# Side-chain preferences of a nanobody against holo-[acyl-carrier-protein] synthase

The target is holo-[acyl-carrier-protein] synthase from Actinomycetota.

Target sequence: MIPVAVGTDVVEVDRIRRALDRTPTLEARVFTSDEIAYCRAAREPWQRFAARWAAKEAVIKCLGGGLPGLDPHGIEVAHLADGAPTVRLSGDVRRRAEERGIERWLVSLSHERTVATATAIALAAM

Starting nanobody, numbered sequentially along the chain: QVQLVESGGGSVQAGGSLRLSCAASGQTSSIYEMGWFRQAPGKEREGVAALNSLLGITYYADSVKGRFTVSLDNAKNTVYLQMNSLKPEDTALYYCAADTSRLNPFDDPGDYQYWGQGTQVTVSA

The two are predicted to dock like this:
């Protein structure tokens, strides 16, 4: 497996909170039910939502940027058995990754009280 | 560069209707949010309605819910604001705005990258 793209994103936690509070349907449109359950398990879920948004944006950057067809709902942040984050792709996002020969992803998420960041690395077969 | 041109403003009696149009031209492929703001004399610019075309989400200010409808004609790159049951307090200069963010809270004019010149709506008692 070799790295073929890297993406990173930084997002303000309060921007995510305001958007989700103001538009009740946005949460389910962007995040999967498993992502929502994970985020809402925290007393203050906004850092978790912001980190996942940053991860979705980082993956999109690996795939050539903000084209209208790349739906963030199709990028699910999940956890491996050891608790490490990973992403699962669906829909048009998966199709784009397959077209580029991408078979695996590495992701890292981090947040503070006011900002969240994520980095994604796309891996292709040798 | 994106250019926004509003039209459809005018004068109407209270209870009447108007339909505003905002045609977008230029590099529109990365525009995800289009919406309407308004500014009455002596007041700050406020959000009226918005549509996120990527996510299929519409948003309305509480003062216009049930009376105003925002819609999009993708073929013409044009967003509309249908304004029904107009009241004198709806009198304002109405601006079209557009943004490239996939996630926009709507409530902050500072989050919008592109603006039209505005179209006047006047509602008489």
């Amino acid at each position: 497996m070799i790295p073929v793209a890297v993406g990173t994103d930084v997002v303000e936690v309060d921007r995510i909170r305001r958007a989700l509070d103001r538009t009740p349907t946005l949460e389910a449109r962007v995040f999967t039910s498993d992502e929502i359950a994970y985020c809402r398990a925290a007393r203050e879920p906004w850092q978790r939502f912001a980190a996942r948004w940053a991860a979705k944006e980082a993956v999109i950057k690996c795939l050539g940027g903000g084209l209208p067809g790349l739906d963030p709902h199709g990028i699910e942040v999940a956890h491996l058995a050891d608790g490490a984050p990973t992403v699962r792709l669906s829909g048009d996002v998966r199709r784009r990754a397959e077209e580029r020969g991408i078979e695996r992803w590495l992701v890292s998420l981090s947040h503070e009280r006011t900002v969240a960041t994520a980095t994604a690395i796309a891996l292709a077969a040798m | 560069q994106v250019q926004l041109v509003e039209s459809g403003g005018g004068s109407v009696q209270a209870g009447g209707s108007l339909r505003l149009s905002c045609a977008a031209s230029g590099q529109t492929s990365s525009i995800y949010e289009m919406g309407w703001f308004r500014q009455a004399p002596g007041k700050e610019r406020e959000g009226v309605a918005a549509l996120n075309s990527l996510l299929g989400i519409t948003y309305y200010a509480d003062s216009v819910k049930g009376r105003f409808t925002v819609s999009l004609d993708n073929a013409k790159n044009t967003v509309y604001l249908q304004m029904n049951s107009l009241k004198p307090e709806d009198t304002a200069l109405y601006y079209c705005a557009a943004d490239t963010s996939r996630l926009n809270p709507f409530d902050d004019p500072g989050d919008y990258q592109y603006w039209g010149q505005g179209t006047q709506v006047t509602v008489s008692a």

All structures and outcomes here are computed predictions, with no laboratory measurement behind them.

## CDR2 and the core of CDR3

The first mutant carries L54F in the binder's CDR2, where leucine only grazes target R29, L70 and P72. After this substitution, the binder is predicted to bind more tightly. F54 packs against target I60 and P72, suggesting that the larger ring reaches a nonpolar surface that leucine cannot fill. Binder P105 loses contact with target R15, but the mutant becomes the reference, the best design so far.

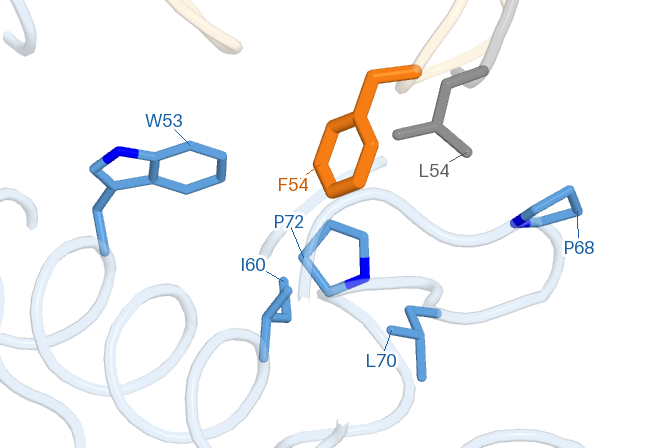
L54F near target I60, L70 and P72, with the old side chain gray, the new one orange and target residues blue. Throughout, dashed lines are the polar contacts of just the one model drawn; only those that persist from model to model count as bonds in the text.

P105A replaces a CDR3 proline that rests on target R18 and A19. What it produces in the model is much weaker binding. The alanine merely brushes target R22, so lost packing or lost loop rigidity may be responsible. The reference keeps proline.

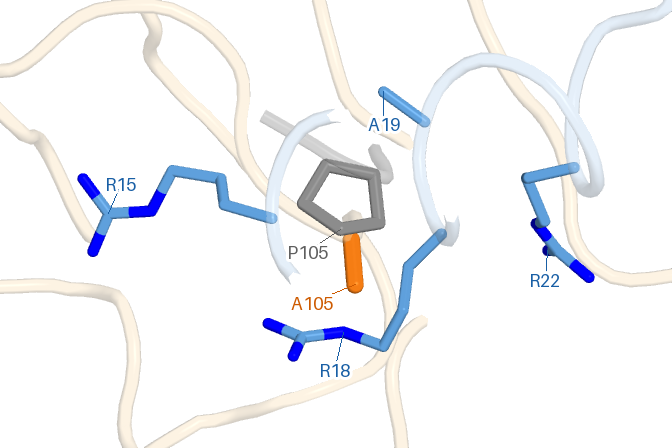
P105A beside target R15, R18, A19 and R22.

Next is R102L, at a CDR3 arginine that lies against target W53 and E57 and forms a salt bridge with the latter. The prediction is greatly reduced binding. No reliable pose emerges, and arginine stays. Leucine cannot pair with a carboxylate, which plausibly costs the loop an anchor.

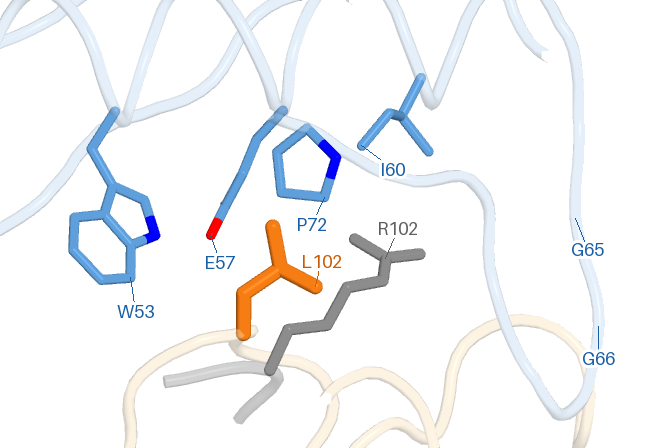
R102L with target W53, E57, I60 and P72.

F54M exchanges the binder's ring on target I60 and P72 for a flexible chain. After this substitution, the binder likely binds far more loosely. The pose shifts, and methionine, like the original leucine, only skims target R29, L70 and P72. Hydrophobicity alone seems insufficient here, and F54 is retained.

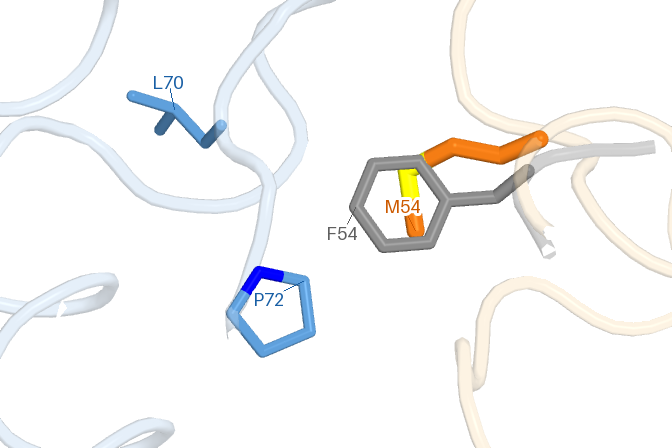
F54M near target L70 and P72, with the old binder superposed on the new pose.

L103Y alters a CDR3 leucine nestled among target A19, L26 and W53. It produces much weaker predicted binding and is discarded. The model finds no dependable pose, perhaps because this nonpolar pocket cannot accommodate a long ring with a polar tip.

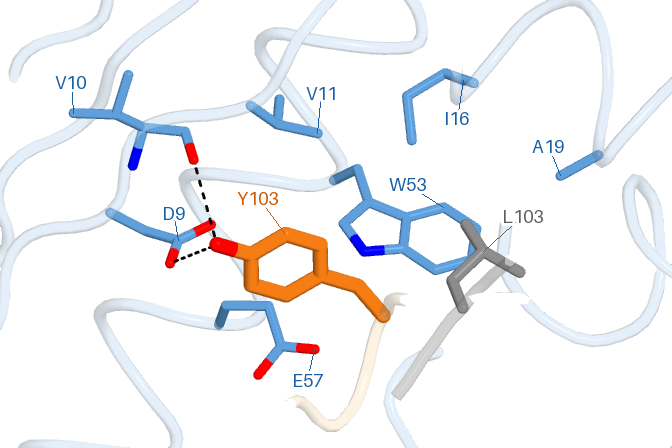
L103Y with target I16, A19, W53 and E57.

## CDR3 along the arginine-rich helix

D108V removes a binder aspartate that forms a salt bridge with target R18. The prediction is reduced binding. Valine makes only glancing contact with target R18 and R22, and the missing charge is the likely cost. The reference is unchanged.

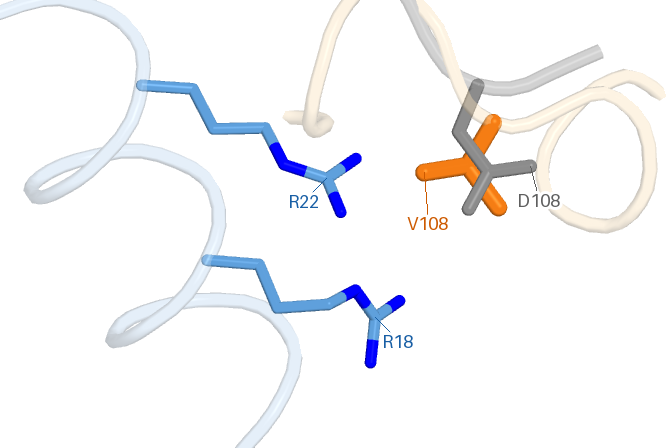
D108V beside target R18 and R22.

The next mutant combines S101R with P105A. In the reference, binder S101 hydrogen-bonds to target R15, while P105 rests on target R18 and A19. After both substitutions, the binder is expected to bind more tightly, and both are carried forward. R101 packs against target R15 despite their like charges, A105 packs against target R18, and binder R102 loses its packing on target E57. Since P105A alone was strongly unfavorable, S101R makes the difference in this background, possibly by stacking the two arginines. Whether alanine adds anything is unknown, because S101R is not tested alone.

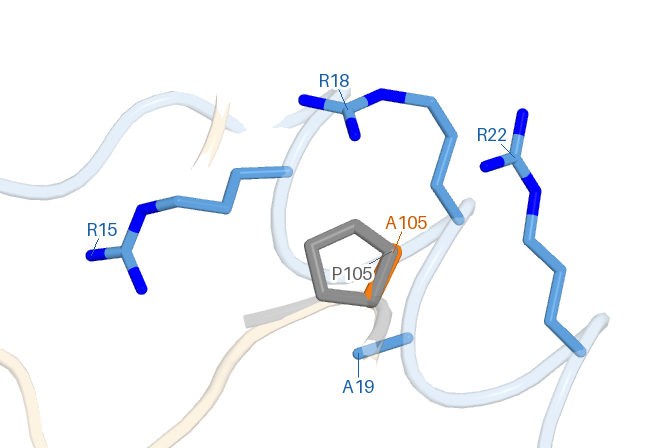
P105A in the double mutant, with target R15, R18, A19 and R22.

A105Q lengthens the binder side chain now lying on target R18. The modelled result is much weaker binding, so alanine remains. Glutamine hydrogen-bonds to target R18 and packs against R18 and R22, while binder D108 loses a salt bridge to target R22. These contacts do not readily explain so large a decline, although the longer chain may disturb the loop's fit.

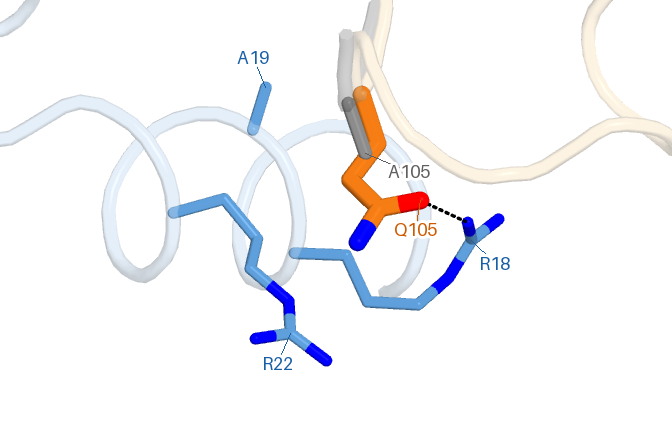
A105Q with target R18, A19 and R22.

D111Y replaces a CDR3 aspartate paired with target R18. It is predicted to enhance binding and enters the reference. Tyrosine packs against target E12 and R15, and binder R101 gains a salt bridge to E12. In CDR2, binder I57 and Y59 gain contact with target T23 and R22, respectively, although binder D108 loses its bridge to R22. Broader packing and a partner for R101 probably outweigh the lost ion pairs.

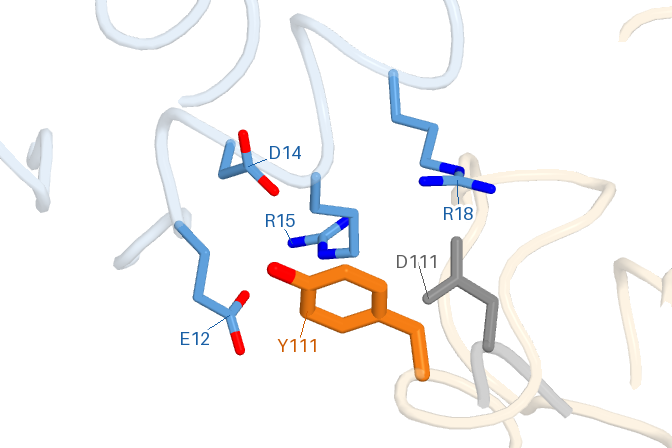
D111Y with target E12, D14, R15 and R18.

D108Q neutralizes the binder aspartate that both packs against target R18 and pairs with its charge. After this substitution, the binder likely binds far more loosely, and D108 is kept. Glutamine preserves only the packing. The salt bridges from binder R101 to target E12 and binder D107 to target R18 also disappear, as does contact between binder I57 and target L26. Together with D108V, this suggests that the position needs negative charge.

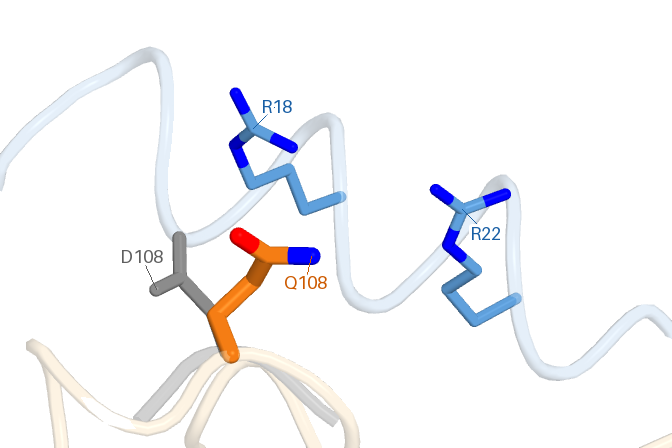
D108Q beside target R18 and R22.

D107E adds one methylene to a binder aspartate that bridges target R18 and R22 and lies against the latter. It produces much weaker computed binding and is dropped. Glutamate holds target R22 but not R18. Binder I57, R101 and F106 also lose their respective contacts with target T23, E12 and A19. Charge alone appears insufficient, as the shorter chain may be what positions one carboxylate between two arginines.

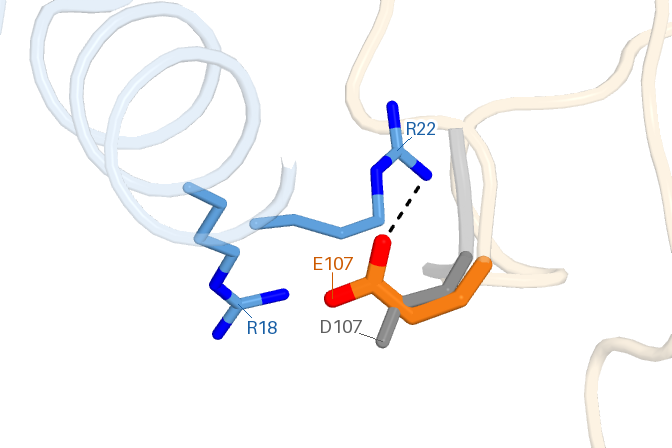
D107E beside target R18 and R22.

## CDR1 and contacts across the loops

Y32F removes the hydroxyl from a CDR1 tyrosine that hydrogen-bonded to the backbone of target G66 in the starting design but only grazes it in the reference. The prediction is greatly reduced binding, so tyrosine stays. Phenylalanine packs against G66, yet binder I57 leaves target T23, and binder R101 and D107 lose their bridges to target E12 and R18. The local contacts do not explain this, though tyrosine may help orient the binder.

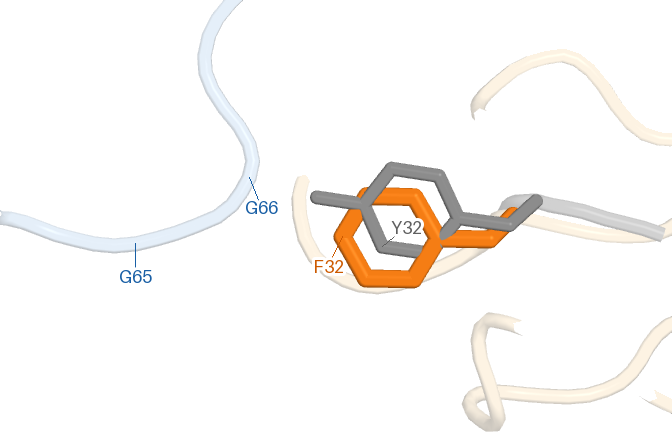
Y32F near target G65 and G66.

Y32H and D107Y together alter that lightly engaged tyrosine and the binder aspartate spanning target R18 and R22. After both substitutions, the binder is expected to bind far more loosely, and neither is kept. H32 makes no consistent contact, while Y107 rests on target R22 without either salt bridge. Binder L55, I57 and Y59 lose packing on target V30, T23 and R22, respectively. The missing carboxylate is a plausible cause, but the two effects cannot be separated.

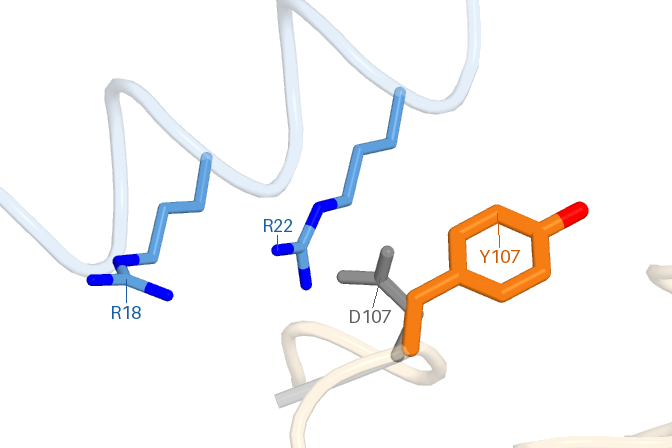
D107Y in the double mutant, beside target R18 and R22.

L55Q and Y59K both lie in CDR2. Binder L55 packs against target V30 and P72 and hydrogen-bonds through its backbone to target R29, while binder Y59 rests on target R22. The pair produces much weaker predicted binding and is discarded. No reliable pose is found. A polar amide on a nonpolar patch, a lysine beside an arginine, or both could be responsible.

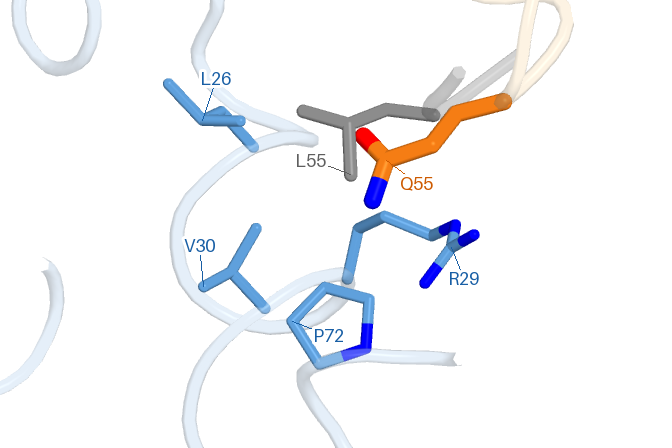
L55Q near target L26, R29, V30 and P72, with the mutant superposed on the earlier pose.

R102F with N104G replaces the binder arginine engaging target W53 and E57 and an asparagine that only brushes target R15 and A19. The prediction is greatly reduced binding, and the reference stands. In a shifted pose, F102 packs against target W53, K56, E57, I60 and P72, G104 makes little contact, and binder L103 gains a backbone hydrogen bond to target E57. However, the salt bridge to E57 is gone, binder L55 leaves target P72, and binder R101 leaves target E12 and R15. As with R102L, lost charge may matter, although glycine could also loosen the loop.

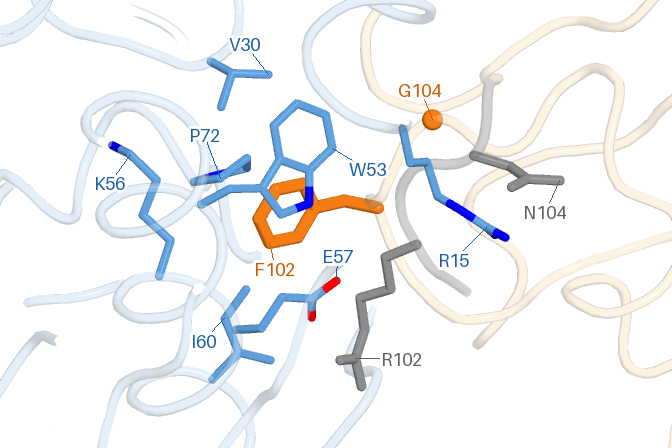
R102F and N104G with target R15, W53, K56, E57, I60 and P72.

## What the target favors in a binder

The best design carries L54F, S101R, P105A and D111Y. It has a confidently modelled interface and is predicted to bind much more tightly than the starting nanobody.

Final sequence: QVQLVESGGGSVQAGGSLRLSCAASGQTSSIYEMGWFRQAPGKEREGVAALNSFLGITYYADSVKGRFTVSLDNAKNTVYLQMNSLKPEDTALYYCAADTRRLNAFDDPGYYQYWGQGTQVTVSA

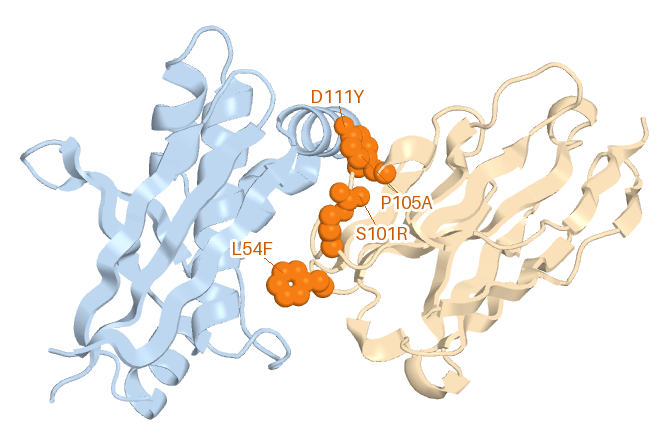
The final complex, with the target pale blue, the binder pale orange and substituted side chains as orange spheres.

The predictions favor a CDR3 anchored by binder R102, paired with target E57, and by the compact, nonpolar binder L103 among target I16, A19, L26 and W53. Target R18 and R22 are best met by aspartates at binder positions 107 and 108. Target E12 and R15 suit arginine at binder position 101 and tyrosine at 111. Alanine at binder position 105 is favored only in combination with R101.

In CDR2, the predictions favor phenylalanine at position 54, beside target P72. Binder L55, I57 and Y59 extend the packing across target V30, L26 and R22, although their individual contributions are untested. In CDR1, tyrosine is preferred at position 32 despite its sparse contact.

The changes to avoid, according to the predictions, are removing the charge at binder positions 102 or 108, lengthening the aspartate at 107, and placing tyrosine at 103, glutamine at 105 or methionine at 54. Extra local contacts appear to offer little when they disturb the rest of the interface.